# Nanobody substitutions against a recombinase catalytic domain

The surface covered by this nanobody is a largely helical patch on a resolvase/invertase-type recombinase catalytic domain-containing protein from Coriobacteriia. Aromatic and small aliphatic side chains lie there among arginines and glutamates, and neighboring loops complete the site. Binding effects and structures alike are model predictions here, so experiments might show something different.

Target sequence: MRAEGRALRAAIYASASNWAPLTRPDVPLAEQSRRCREAIDADPTLRRAATYRNRYANGEAGDYRRLVEDAVNRRFDCLVVCGGNRLGPSERAAFFLVGRFLAPAGFRVVDVAEGWDTEASGGRAYAFHLRGMSRTERRAERRSEDGAQEQED

Starting nanobody: EVQLQASGGGFVQPGGSLRLSCAASGYTSDIIRYGWFRQAPGKEREFVSAIADLGFDLTYYADSVKGRFTISRDNSKNTVYLQMNSLRAEDTATYYCAPGRYFGIGNLFESFTYWGQGTQVTVSS

A model of the two together, with the target as the first chain:
Amino acid sequence: MRAEGRALRAAIYASASNWAPLTRPDVPLAEQSRRCREAIDADPTLRRAATYRNRYANGEAGDYRRLVEDAVNRRFDCLVVCGGNRLGPSERAAFFLVGRFLAPAGFRVVDVAEGWDTEASGGRAYAFHLRGMSRTERRAERRSEDGAQEQED
Amino acid sequence: EVQLQASGGGFVQPGGSLRLSCAASGYTSDIIRYGWFRQAPGKEREFVSAIADLGFDLTYYADSVKGRFTISRDNSKNTVYLQMNSLRAEDTATYYCAPGRYFGIGNLFESFTYWGQGTQVTVSS
């Protein structure tokens, strides 16, 4: 599928959904897309091939399912997003998509909000970053509900 | 760590239907997909169908079963089903379900290494 020396087909995904709203700012769809386009245009190993959008708060809505199905059919080689918190309805969905599908299957994932690139970091590191983001979000939730009270696991 | 138990097999006439169940127990939170496989005596294990959770259910079917078989899971995500309609003699096999921690049909297909005990489906006149 991918040939060495050719630019990778990059797909942009922008979503109004945010599964970490307490600790990650909401970014308008147009700004997400702009940042992703700029990153692609600045990288000679990438070319723009597709754009997927979800305008709804529901992370399964909009183009999300088509994005996943097109990845399965290898319609692109690199996924570019403005934050992993935009991927799917939950951290679990984002972790599975990146850590259990895209990266092991040889896709490159670039996160322009957090400065990640799985070609440099590996897919496992970015997937664990998503888990860390979720833990930080849950800690912020607990503080907003009951102050500083925590329970040890 | 995870245990899968296939059940629901039996004897049916051609054109008949069966519904297989795959009950999962143990640590299931790390499973991204479930697959159905079958093996007839003297033949290699054959992929039948898979379902993956990527924020919604994504399903796959071998060409030989498309349109006749339907994979699904319940809302608890502890049981996966294979509805088999319009059964044919060539569907006769032991059916196994298996967990997958990785999605992908090509180089990740071998990650379905645990079969558990299967359930026999026999289609005969």

Residues are numbered sequentially along each chain, not by an antibody scheme. All three of the nanobody's complementarity-determining regions (CDRs) meet the target. Each mutant is made from and compared with the baseline, meaning the best design so far, which at first is the starting nanobody.

## Ile32 to Glu

Binder Ile32, in CDR1, rests against target Phe96 and Arg100. Replacing it with Glu is predicted to impair binding severely, and the mutant has no reliable placement on the target. Although a carboxylate could in principle pair with the arginine, the position seems to need nonpolar surface beside the aromatic ring.

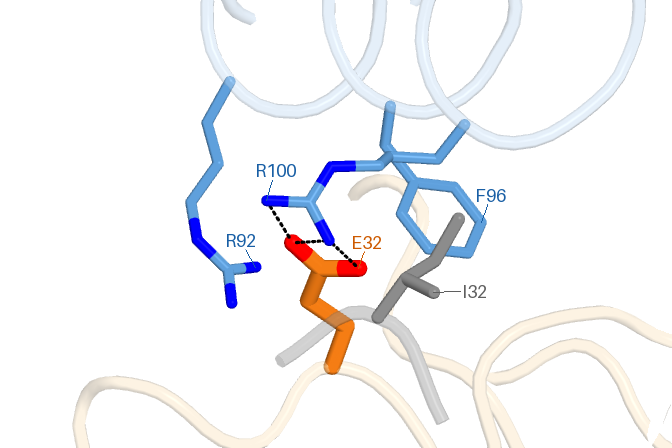
Ile32 to Glu, with the old side chain in gray, the new one in orange, and target Arg92, Phe96 and Arg100 in blue. These views use one predicted model apiece and draw its polar contacts as dashes; the text follows the consensus of the predictions, so the two can differ.

## Asp53 to Asn

In CDR2, Asp53 forms a salt bridge with target Arg92. Its neutral counterpart, Asn, is predicted to impair binding. The amide only grazes target Phe96, the bridge is gone, and binder Leu54 loses contact with target Val68. Because Asp and Asn are so similar in shape, the missing charge is the likely cause.

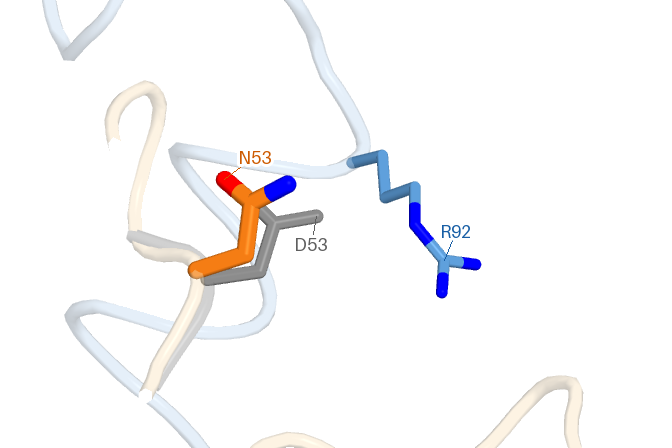
Asp53 to Asn, shown with target Arg92.

## Gly55 to Leu

This substitution adds a bulky side chain at CDR2 Gly55, which lightly brushes target Glu60, Pro89 and Ala93. Binding is predicted to be greatly impaired, and no well-defined complex emerges. There may be no room for leucine, or the loop may need a backbone conformation that only glycine readily adopts.

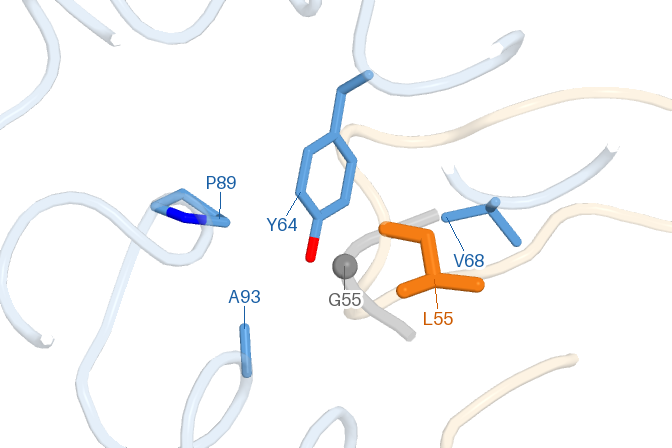
Gly55 to Leu among target Tyr64, Val68, Pro89 and Ala93.

## Tyr102 to Ile

The ring of CDR3 Tyr102 lies against target Arg100 and Pro104. Ile in its place is predicted to impair binding sharply, leaving the nanobody's position uncertain. Flat aromatic rings stack well on arginine and proline, and a shorter, branched side chain probably cannot cover the same surface.

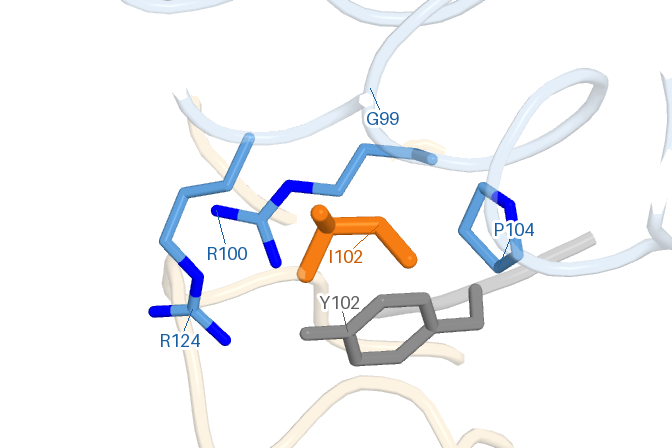
Tyr102 to Ile, overlaid on the baseline pose, with target Gly99, Arg100, Pro104 and Arg124.

## Asp30 to Ser

Asp30 of CDR1 makes a salt bridge to target Arg100. The change to Ser is predicted to impair binding heavily, and it yields no dependable binding mode. A small neutral residue cannot offset the arginine's charge, which may contribute, although the bridge alone need not account for so large an effect.

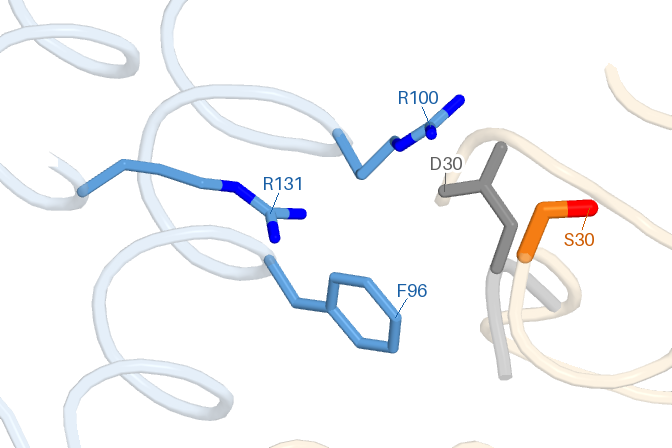
Asp30 to Ser near target Phe96, Arg100 and Arg131.

## Gly55 to Asp

Here binder Gly55, with its faint contacts to target Glu60, Pro89 and Ala93, becomes Asp. The substitution is predicted to impair binding drastically, and the mutant's orientation is unresolved. Since nonpolar and charged replacements fare alike, limited space or backbone geometry is a likelier explanation than polarity.

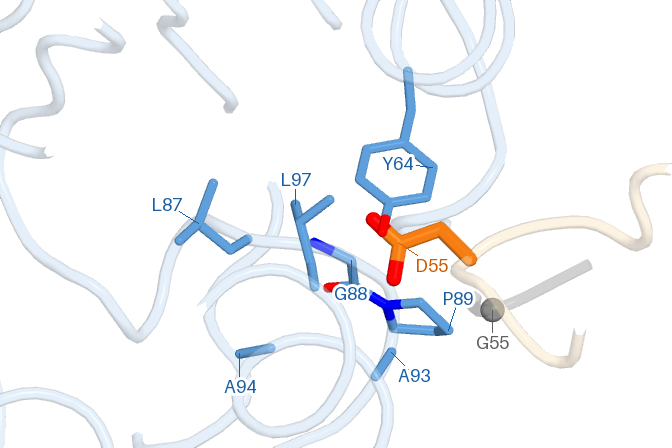
Gly55 to Asp, superimposed on the baseline pose, with target residues including Tyr64, Pro89, Ala93 and Leu97.

## Phe56 to Met

CDR2 Phe56 sits against target Tyr64, Arg65 and Val68. Exchanging it for Met is predicted to impair binding. The new side chain contacts target Ala61 and Tyr64, while binder Leu58 takes over the contacts with target Arg65 and Val68. This rearrangement apparently does not make up for a rigid ring spanning that stretch of helix.

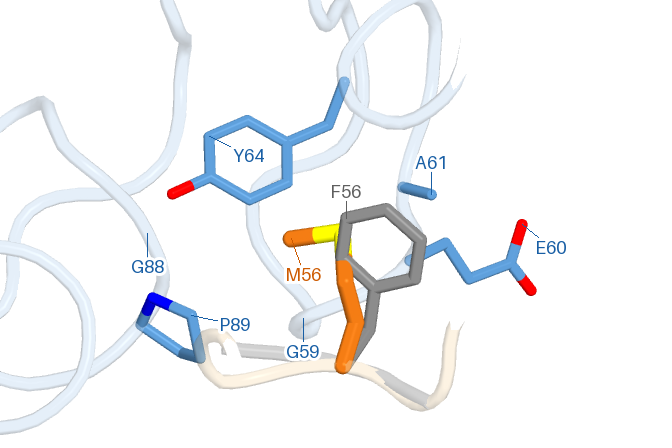
Phe56 to Met, with the baseline binder laid onto the new pose, near target Glu60, Ala61, Tyr64 and Pro89.

## Phe103 to His

Phe103 in CDR3 nestles against target Val72 and Phe101, and its backbone hydrogen-bonds to that of target Arg100. With His here, binding is predicted to be severely impaired. No trustworthy complex is obtained, perhaps because the smaller, more polar ring is a poor partner for these hydrophobic residues.

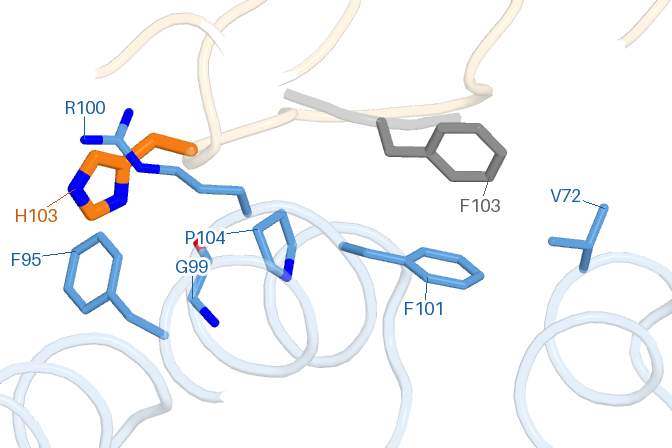
Phe103 to His, placed on the baseline pose, with target residues including Val72, Arg100 and Phe101.

## Ser29 to Glu

Ser29 of CDR1 has a backbone hydrogen bond with target Arg92. Substituting Glu is predicted to leave binding essentially unchanged, so the baseline keeps Ser. The hydrogen bond persists, no salt bridge appears, and elsewhere binder Ile105 gains contact with target Phe107. An interaction made through the backbone plausibly depends little on the side chain.

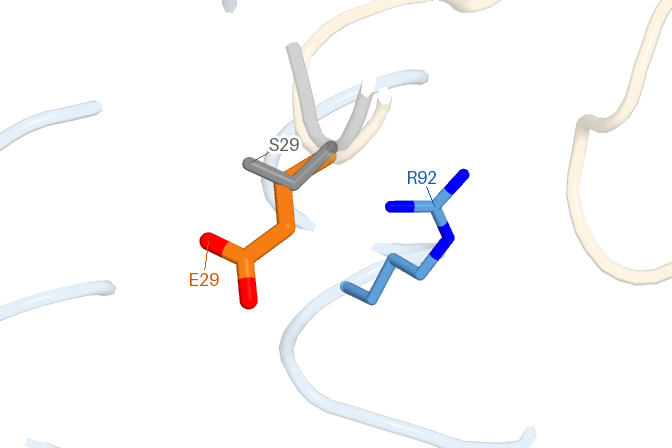
Ser29 to Glu beside target Arg92.

## Leu58 to Glu

CDR2 Leu58 makes only glancing contact with target Glu69 and Val72. A Glu at this position is predicted to impair binding greatly, and the mutant cannot be placed reliably. The original contacts do not explain an effect of this size, though repulsion from target Glu69 is one possibility.

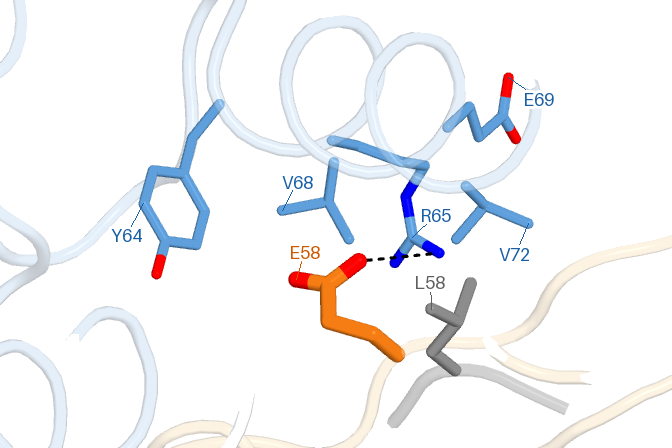
Leu58 to Glu, with target Tyr64, Arg65, Val68, Glu69 and Val72.

## Leu54 to Val

Leu54 of CDR2 reaches target Val68, Phe96 and Phe101 and makes a backbone hydrogen bond to target Tyr64. Shortening it to Val is predicted to impair binding sharply, with no clear bound arrangement remaining. Valine is still hydrophobic, but it probably falls short of filling the space among these residues.

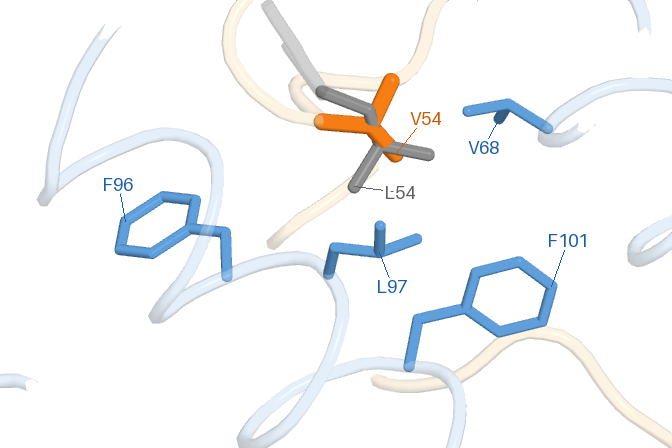
Leu54 to Val among target Val68, Phe96, Leu97 and Phe101.

## Leu54 to Phe

The same binder leucine, in contact with target Val68, Phe96 and Phe101, now becomes Phe. This is predicted to improve binding, and the mutant becomes the baseline. Phe54 keeps the backbone bond to target Tyr64 and the contacts with target Val68 and Phe101, while trading target Phe96 for Leu97. The larger side chain likely fills the hydrophobic site more completely. The gain comes despite loss of the salt bridge between binder Asp30 and target Arg100, which suggests that this bridge is not indispensable.

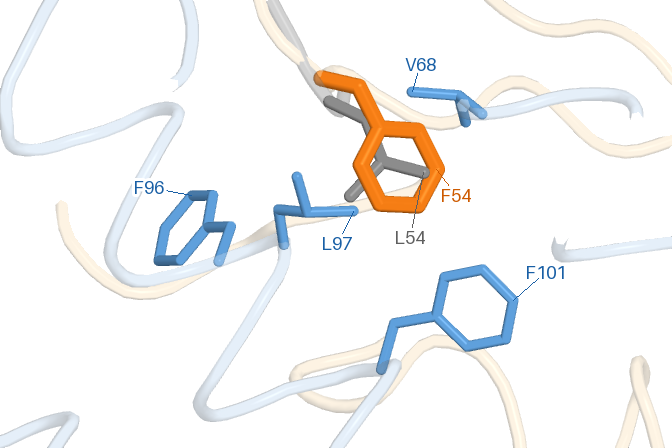
Leu54 to Phe among target Val68, Phe96, Leu97 and Phe101.

## Phe56 to Tyr

With Phe54 in place, binder Phe56, which lies along target Tyr64, Arg65 and Val68, gains a hydroxyl. The resulting Tyr is predicted to improve binding and is carried into the baseline. Its ring keeps the same partners. Elsewhere, binder Asp30 regains its bridge to target Arg100, binder Ile32 comes against that arginine, and binder Asp53 meets target Phe96. With no new contact at the substituted position, the benefit may come from a subtle reseating of the nanobody.

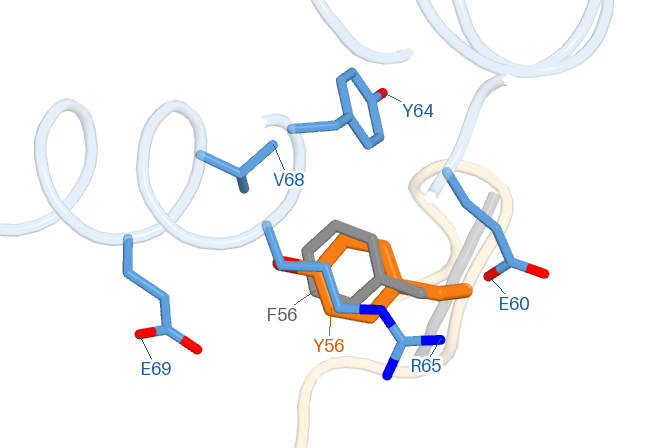
Phe56 to Tyr, with target Glu60, Tyr64, Arg65, Val68 and Glu69.

## Tyr56 to Trp

Binder Tyr56, resting on target Tyr64, Arg65 and Val68, is enlarged to Trp. The change is predicted to impair binding severely. The indole touches the same residues, and binder Leu108 gains contact with target Val72. However, hydrogen bonds from binder Phe54 to target Tyr64 and from binder Tyr102 to target Arg100 disappear, as does the contact of binder Asp53 with target Phe96. The larger ring seems to fit at the expense of interactions elsewhere.

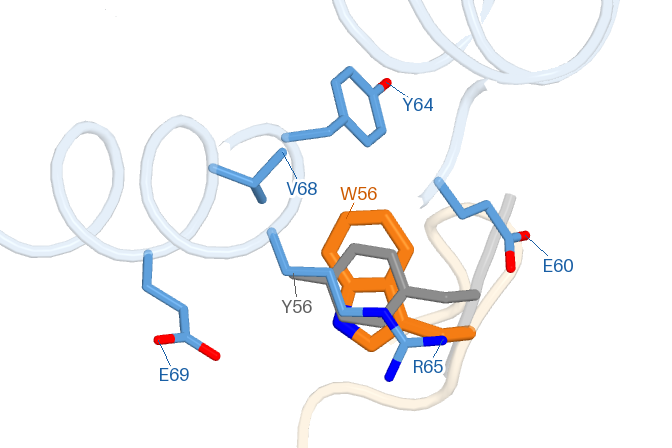
Tyr56 to Trp, with target Glu60, Tyr64, Arg65, Val68 and Glu69.

## Ile32 to Ala

In the baseline, binder Ile32 touches target Phe96 and Arg100. Trimming it to Ala is predicted to impair binding. Ala32 reaches only the phenylalanine, which binder Asp53 no longer contacts. Binder Arg101 gains a backbone hydrogen bond to target Arg100 but also brings a like charge close to it. Taken with the Glu mutant, this suggests that position 32 needs bulk as well as nonpolar character.

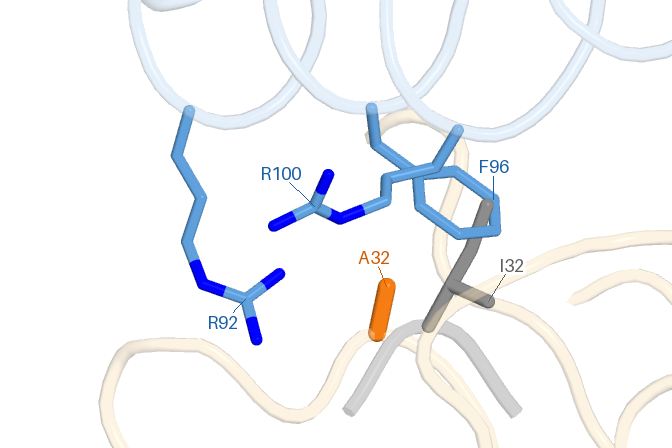
Ile32 to Ala near target Arg92, Phe96 and Arg100.

## Ile105 to Pro

Ile105 in CDR3 has no consistent contact with the target in the baseline. Pro is predicted to make little difference to binding and is not retained. It skims target Val72, and binder Arg101 gains a backbone hydrogen bond to target Arg100. The position is probably peripheral enough to accept either residue.

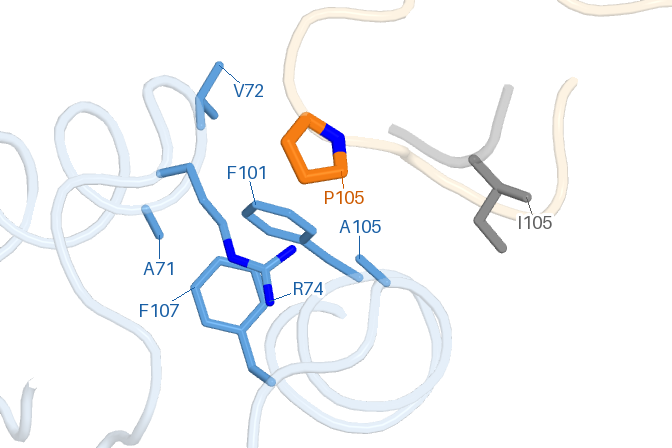
Ile105 to Pro, with the baseline binder laid onto the new pose, near target Val72, Phe101 and Phe107.

## Tyr56 to Ala

This substitution replaces binder Tyr56, whose ring covers target Tyr64, Arg65 and Val68, with Ala. It is predicted to impair binding drastically, and no settled complex results. A methyl group presumably cannot span the helical surface that Phe and Tyr occupy.

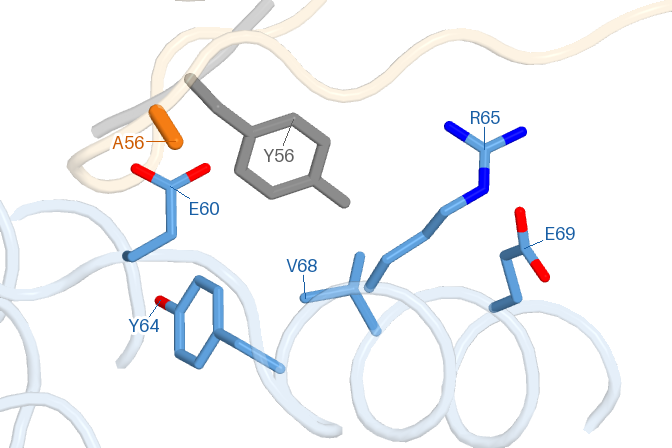
Tyr56 to Ala, with target Glu60, Tyr64, Arg65, Val68 and Glu69.

## Phe103 to Asp

Binder Phe103, set against target Val72 and Phe101 and bonded to the backbone of target Arg100, is changed to Asp. Binding is predicted to be greatly impaired, and the nanobody's placement becomes uncertain. As with His, the likely cost is lost hydrophobic contact, here perhaps compounded by burying a charge.

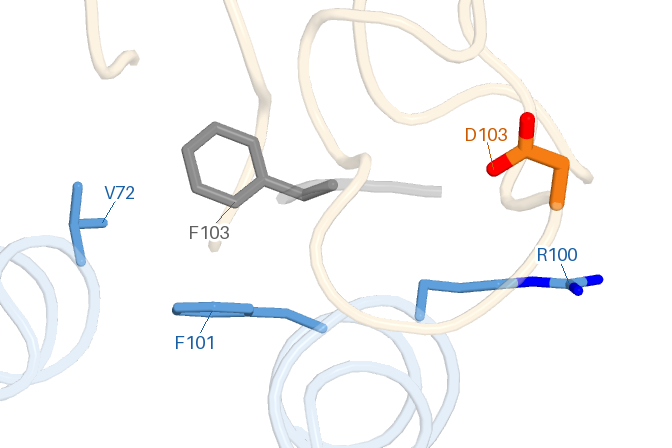
Phe103 to Asp, overlaid on the baseline pose, with target Val72, Arg100 and Phe101.

## Leu54 to Phe with Phe56 to Tyr

The best design overall carries Leu54 to Phe and Phe56 to Tyr, both in CDR2. Together they are predicted to improve binding greatly over the starting nanobody, and the interface is modelled with confidence.

Final sequence: EVQLQASGGGFVQPGGSLRLSCAASGYTSDIIRYGWFRQAPGKEREFVSAIADFGYDLTYYADSVKGRFTISRDNSKNTVYLQMNSLRAEDTATYYCAPGRYFGIGNLFESFTYWGQGTQVTVSS

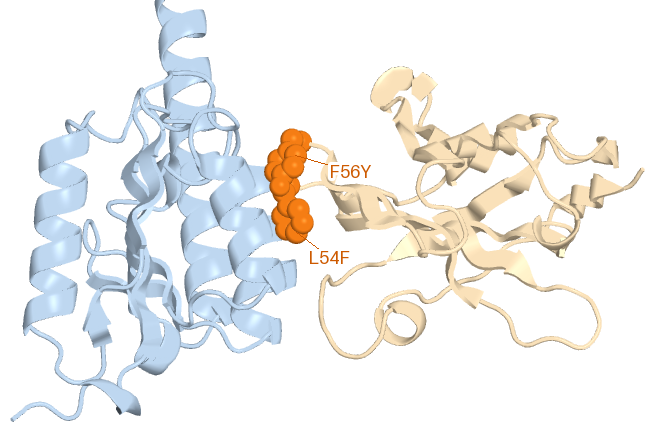
The whole final complex, with the target in pale blue, the binder in pale orange, and the substituted Phe54 and Tyr56 side chains as orange spheres.

The predictions favor an interface built on aromatic side chains of well-matched size. Binder position 54 does best with Phe against target Val68, Leu97 and Phe101. Position 56 does best with Tyr along target Tyr64, Arg65 and Val68, where both smaller and larger replacements fare worse. In CDR3, the favored residues are Tyr102, against target Arg100 and Pro104, and Phe103, against target Val72 and Phe101. Framework Tyr60 also touches target Val72, but its contribution is untested.

Around this core, the predictions favor Asp at binder positions 30 and 53, facing target Arg100 and Arg92 respectively, along with nonpolar bulk at 32 and Gly at 55. Positions 29 and 105 each tolerate the substitution tried. The changes to avoid, for predicted binding, are neutralizing either aspartate, adding a side chain at 55, placing a negative charge at 32 or 58, shortening 32 or 54, enlarging 56 to Trp, removing the ring at 56 or 102, and making 103 polar.